The starting design was a 117-residue nanobody (VHH) that sat with all three CDR loops and a little of its framework against the strands and loops of its target, a DUF3892 domain-containing protein from Comamonadaceae. All structures and binding effects here were computed rather than measured, and may be mistaken.

Target sequence: MAQHAITAVHFKDGKMDLVAIHPVVEKEFGSTEFALGTAQRISVGECAKLVAAGEEVCLARRTESHGWEIVCDVRLLPGGTELTGVDIADRPNDALQHLPAWD

Starting design: QLQLVESGGGLVQAGGSMRLSCAASGSFRVVYVGWHRQAPGKQRELVAAINDEGTKYDDSVKGRFTISRDNTKNTVYLQMNSLKVEDTAVYYCARVRLRRGRLETYWGQGTQVTVSS

Here is the predicted structure of the unmutated complex.
Amino acid sequence: MAQHAITAVHFKDGKMDLVAIHPVVEKEFGSTEFALGTAQRISVGECAKLVAAGEEVCLARRTESHGWEIVCDVRLLPGGTELTGVDIADRPNDALQHLPAWD
Amino acid sequence: QLQLVESGGGLVQAGGSMRLSCAASGSFRVVYVGWHRQAPGKQRELVAAINDEGTKYDDSVKGRFTISRDNTKNTVYLQMNSLKVEDTAVYYCARVRLRRGRLETYWGQGTQVTVSS
């Protein structure tokens, strides 16, 4: 029953295979500001299962002040196994592919 | 469409115990679920919070209050022990979620807790 944020991706043979995912947490007790908890690296398939189960997943990127900003929500493409970022009208975009990638 | 209903409040003597319940209809994912309270003439303050990572408490209630949840009933509880007159307040159940880059709070109607000396 959590909200999550993806901050980085990994590619193998040109195909996205892993994401770095964090729980969304409060920055301080009682604060209106959010932070991200410890990242875990999980497969795209495992992340797709979270989304299919109704977990909320978004994309986040670093700000210049070492904070985070939310880029967009993540949904499943038709077929149910591929992730996509979506714009405000729920249309697929390319934001996920443009997150920082690790080696 | 999310409705939060608190129950369990009332009058209790100092040193006594009381358990509050908060049932939710509808569902959405949250950052945490919490209990807030508002004493007469004061601002509403967060008392206890619970999420998948654990629990947190305001210092004034630590060791006396325990937040818990039953996910099968979509219900959150606040067990209040060793109650003091200064615990007198309206207690609100809250669900907190991230929206548009900020935490937003969805409130119940509140339940009165009165602690007499």

Numbering runs sequentially along each chain, without an antibody scheme. In CDR1, Arg29 lay against the target's Met1 and Gly54 to Glu56, Val31 covered target Val24 and Val25, and Tyr32 hydrogen-bonded to target Glu26. Framework Leu46 and CDR2 Lys56 met the target's Phe29 loop. In CDR3, Arg97 formed a salt bridge with target Glu56, while Leu98 and Leu103 both rested on target Phe34. Each step was compared with the baseline, the best design up to that point.

Under F28Y, binding to the target was predicted to be better. In CDR1, Phe28 had only grazed target Met1 and Glu56, and the tyrosine made no lasting contact, so the contacts did not explain the gain. The edit entered the baseline.

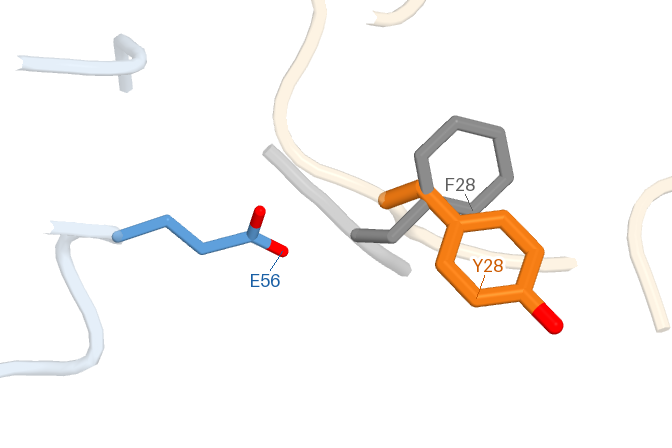
F28Y near target Glu56, with the old side chain gray, the new one orange and target residues blue. The close-ups each come from a single predicted structure, whose polar contacts are dashed; the text goes by what most predictions agree on, which may be fewer bonds.

The next change was A49M with K56F, and the predicted hold on the target was far looser. Both CDR2 positions had faced target Phe29, Ala49 lightly and Lys56 more closely, and the variant could not be placed reliably. Larger side chains may have crowded that loop, but neither edit could be blamed alone.

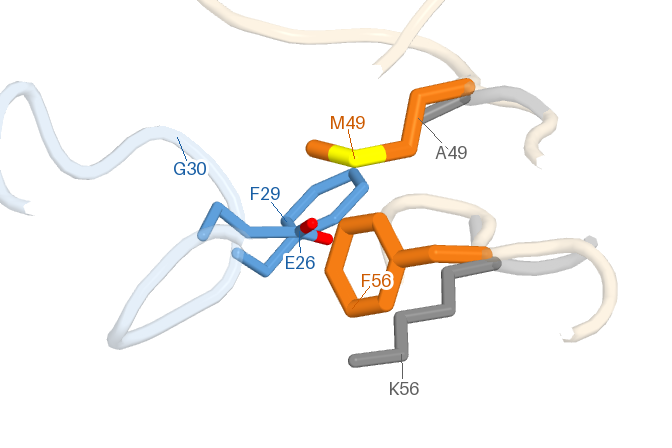
K56F and A49M laid onto the earlier pose, with target Glu26, Phe29 and Gly30.

In the presence of R29N and V31L, modelled binding appeared greatly diminished. The binder's Arg29 had hydrogen-bonded to the backbone of target Gly54, and its Val31 had fitted against two valines on a target strand. No dependable arrangement remained to separate asparagine's shorter reach from leucine's extra bulk.

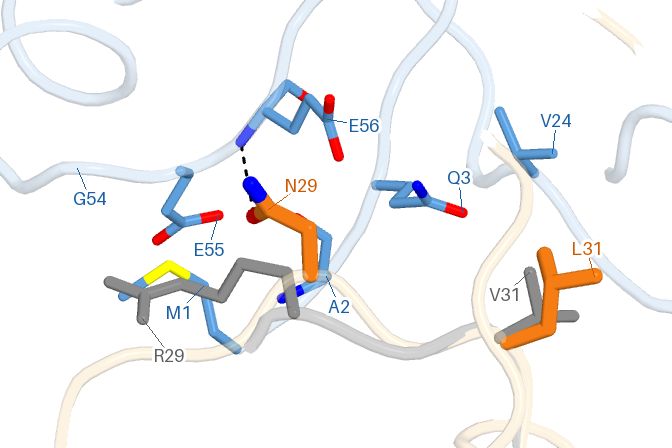
R29N and V31L among target residues including Met1, Val24 and Gly54.

Under K56Q, predicted binding was far worse. The binder's Lys56 had lain against target Phe29, whereas the glutamine variant found no clear binding position. Lysine's long hydrocarbon stem, its positive charge or both probably mattered here.

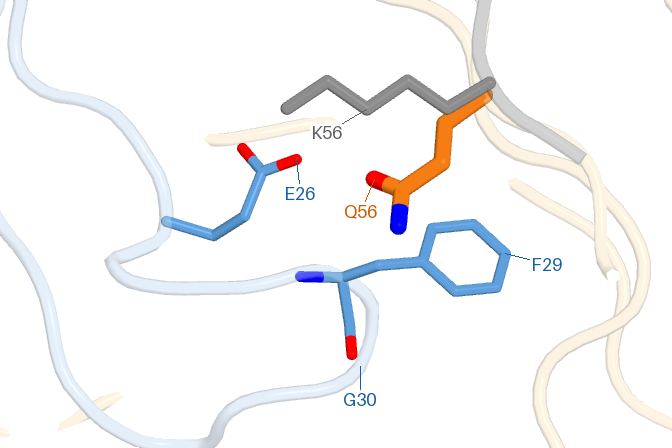
K56Q laid onto the earlier pose, with target Glu26, Phe29 and Gly30.

The change to valine in D52V tightened the predicted hold. In CDR2, Asp52 had merely brushed target Met1 and Ala2, while valine settled against target Pro23. A compact nonpolar group plausibly suited the proline ring better than a carboxylate, which is costly to strip of water. D52V joined F28Y in the baseline.

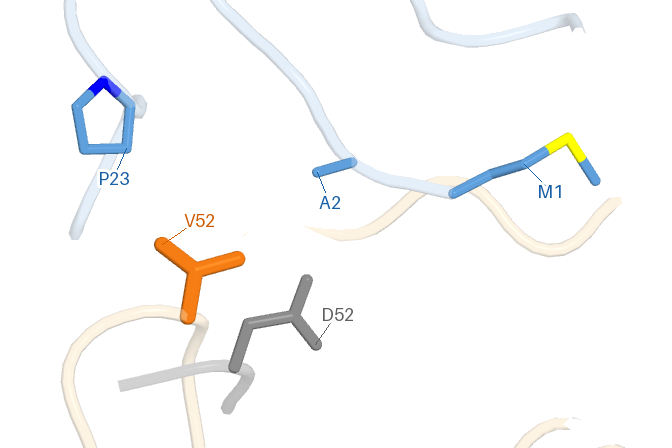
D52V beside target Met1, Ala2 and Pro23.

With K56E present, computed binding appeared much diminished. In this baseline, the binder's Lys56 formed a salt bridge with target Glu26. Glutamate still reached target Phe29 but put a negative charge beside Glu26, probably turning attraction into repulsion. The binder's Asp58 also lost its contact with Phe29.

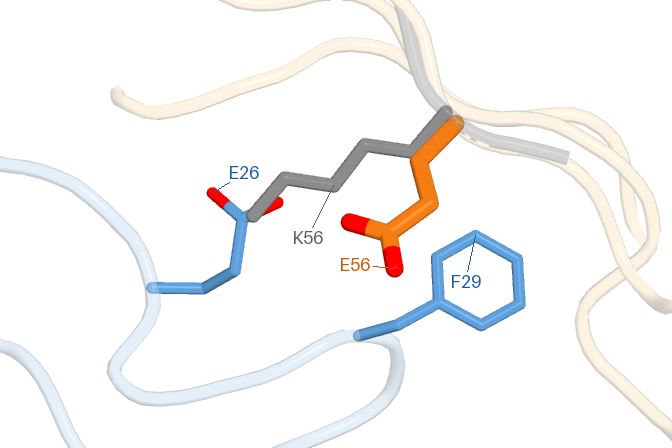
K56E beside target Glu26 and Phe29.

Under R29K and L103S, binding was predicted to be far worse. The binder's Arg29 had touched target Met1, Gly54 and Glu56, and its Leu103 had lain along target Thr32, Glu33 and Phe34. The variant had no trustworthy placement. Lysine preserved the charge while serine gave up considerable nonpolar surface, making L103S the likelier cause, though it was not isolated.

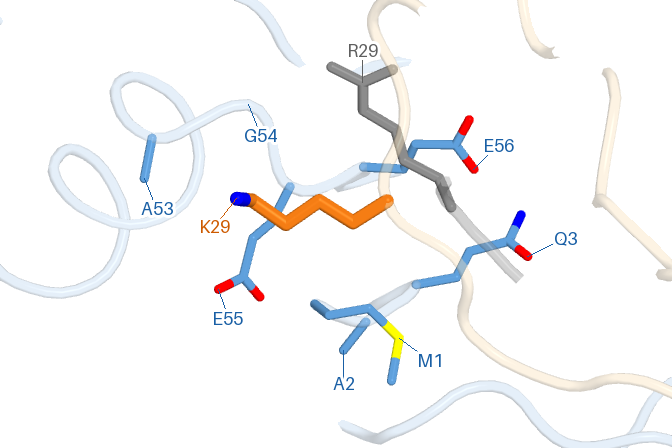
R29K among target residues including Met1, Gly54 and Glu56.

Changing both CDR3 leucines, through L98Q and L103N, left the predicted hold far looser. Leu98 had nestled among target Val24, Phe34 and Ile70, its backbone hydrogen-bonded to target Gln3, and Leu103 had shared Phe34. Polar amides presumably matched this greasy patch poorly, and no convincing complex emerged.

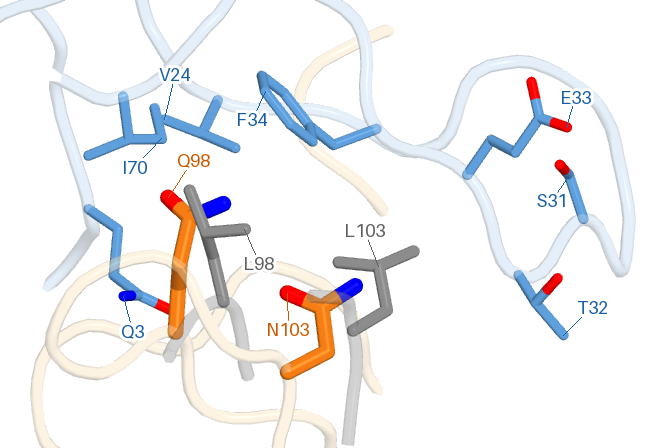
L98Q and L103N laid onto the earlier pose, with target residues including Val24, Phe34 and Ile70.

In the presence of R29N and V31L, now on the baseline carrying D52V, modelled binding again appeared greatly diminished. The original residues had still met the target around Gly54 and Val24, and the variant again lacked a settled position. The binder's Val52 evidently did not compensate.

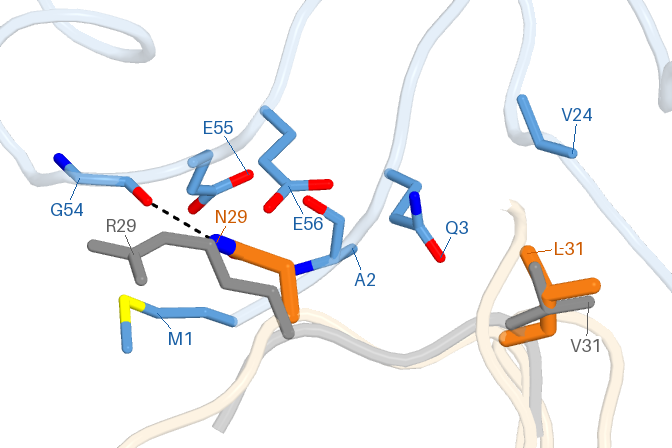
R29N and V31L near target Met1, Val24, Gly54 and Glu56.

Under L103T alone, predicted binding was far worse. The binder's leucine had spanned target Thr32 to Phe34, but with threonine the docking became uncertain. Shorter and more polar, threonine probably could not cover that surface, a reading that also fitted the serine and asparagine variants.

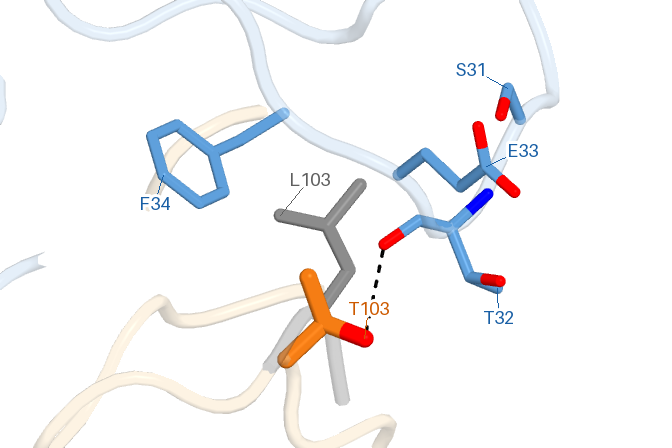
L103T beside target Ser31, Thr32, Glu33 and Phe34.

The next change paired Y28I with R29S, and the predicted hold became far tighter. Binder position 28 only skimmed target Met1, before and after. Ser29 kept contact with target Met1 and Glu56 but gave up arginine's hydrogen bond to Gly54.

Elsewhere, the binder's Leu46 gained contact with target Gly30 and its Arg102 hydrogen-bonded to target Thr32, while its Ala49 and Glu53 left target Phe29 and Val25, respectively. A less bulky CDR1 may have let the interface settle differently, though neither edit earned separate credit. Both were carried forward.

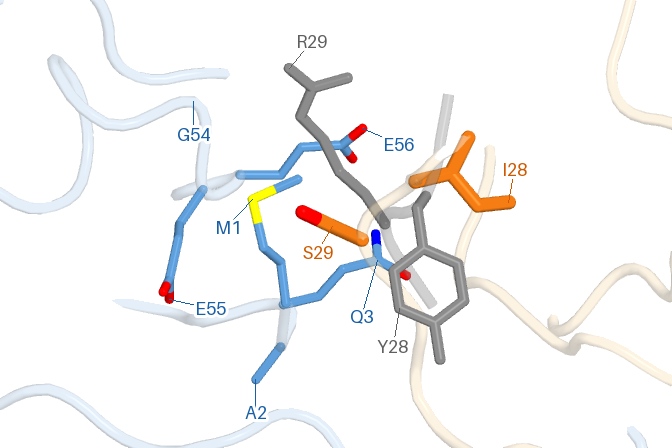
R29S and Y28I near target Met1, Gly54 and Glu56.

In the presence of V52Y, computed binding appeared diminished. Tyrosine leaned on target Pro23 just as valine had, so the contacts offered no clear explanation. The larger ring may simply have fitted less well, and valine stayed.

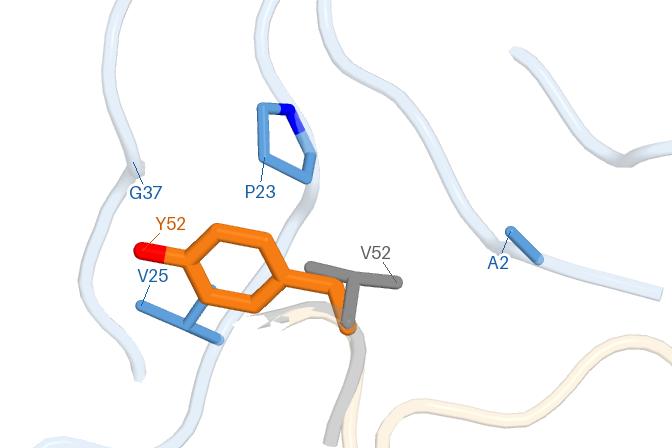
V52Y with target Ala2, Pro23, Val25 and Gly37.

Under V30A, binding was predicted to be far worse. This CDR1 position kept its backbone hydrogen bond to target Met1. However, the binder's Leu46 and Arg102 lost their contacts with target Gly30 and Thr32, and its Glu53 returned to target Val25. Valine may therefore have helped indirectly, by shaping the loop.

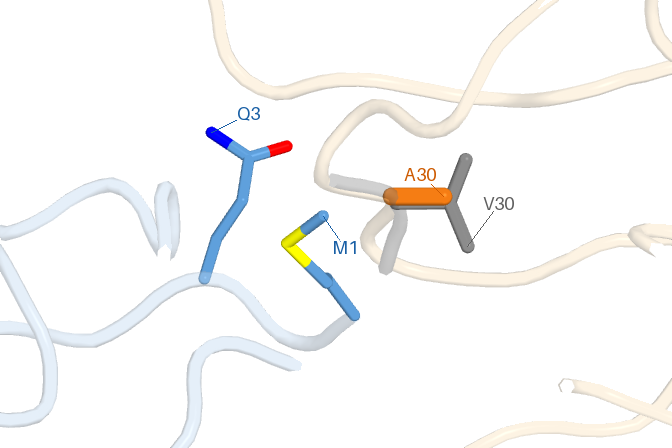
V30A beside target Met1 and Gln3.

The change R97H made the predicted hold far looser. The binder's Arg97 had paired with target Glu56, and the histidine variant could not be positioned with any certainty. Histidine is shorter and mostly uncharged at neutral pH, so it probably could not replace that salt bridge.

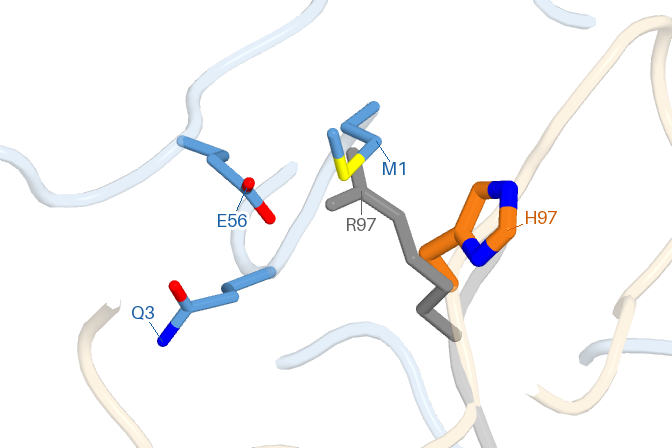
R97H with target Met1, Gln3 and Glu56.

With N51Y and Y57V present, modelled binding appeared sharply diminished. In CDR2, Asn51 had hydrogen-bonded to target Glu26, whereas Tyr57 had scarcely reached target Phe29. No reliable complex resulted. Crowding of Glu26 by the new ring was plausible, but the paired edits left the cause open.

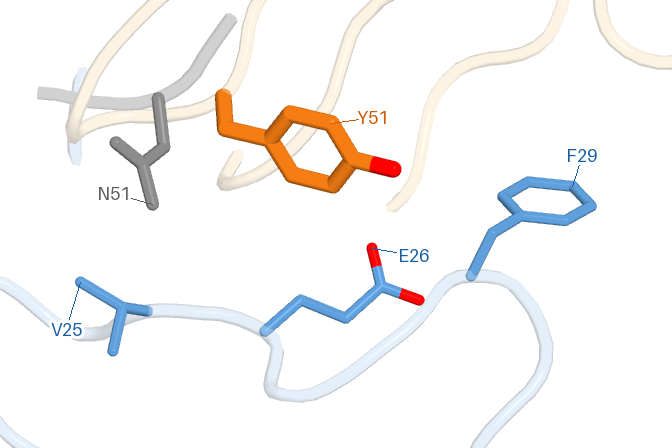
N51Y beside target Val25, Glu26 and Phe29.

Under Y32W, predicted binding was far worse. The binder's Tyr32 had rested on target Glu26, and tryptophan added a hydrogen bond to that residue's backbone and contacts with target Glu28 and Phe29. Yet the binder shifted. Its Ala49 gained target Phe29, but its Leu46 left Gly30, its Val52 left Pro23, and its Lys56 lost the salt bridge to Glu26. The local gains apparently cost more elsewhere.

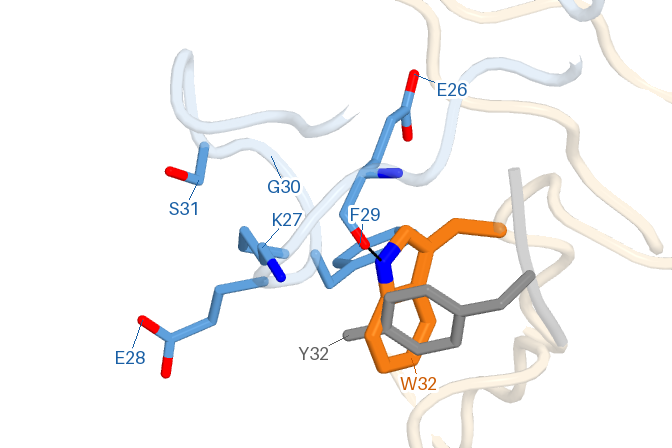
Y32W beside the target stretch from Glu26 to Ser31.

The best design overall carried F28I (by way of tyrosine), R29S and D52V, and was predicted to bind far better than the start, with a confidently modelled interface.

Final design: QLQLVESGGGLVQAGGSMRLSCAASGSISVVYVGWHRQAPGKQRELVAAINVEGTKYDDSVKGRFTISRDNTKNTVYLQMNSLKVEDTAVYYCARVRLRRGRLETYWGQGTQVTVSS

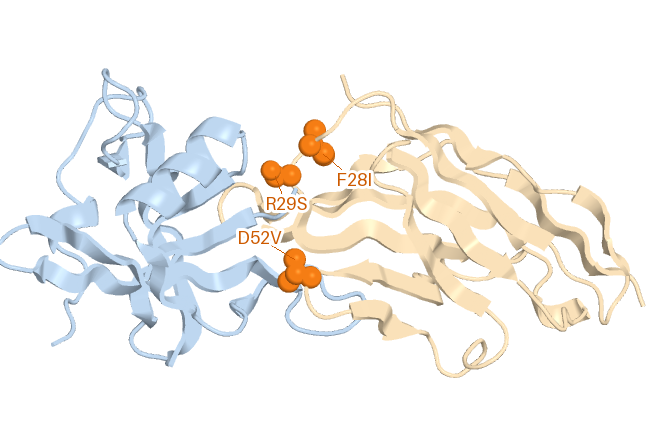
The final complex, target pale blue and binder pale orange, with side chains that differ from the start as orange spheres.

Taken together, the predictions favored a binder with nonpolar side chains over the target's strands: Leu98 and Leu103 around target Phe34, Val31 on target Val24 and Val25, and a compact Val52 on target Pro23. They favored positive partners for two target acids, Lys56 for Glu26 and Arg97 for Glu56. The binder's Asn51 and Tyr32 also surrounded Glu26, and its Leu46 met the target's Phe29 loop. Near the target's N-terminus, the preferred CDR1 combination was Ile28, Ser29 and Val30.

The predictions disfavored polar replacements for the CDR3 leucines, loss of either positive charge, trimming binder position 30, and larger rings at binder positions 32 and 52. They favored preserving the fit of the whole interface over adding contacts at any single residue.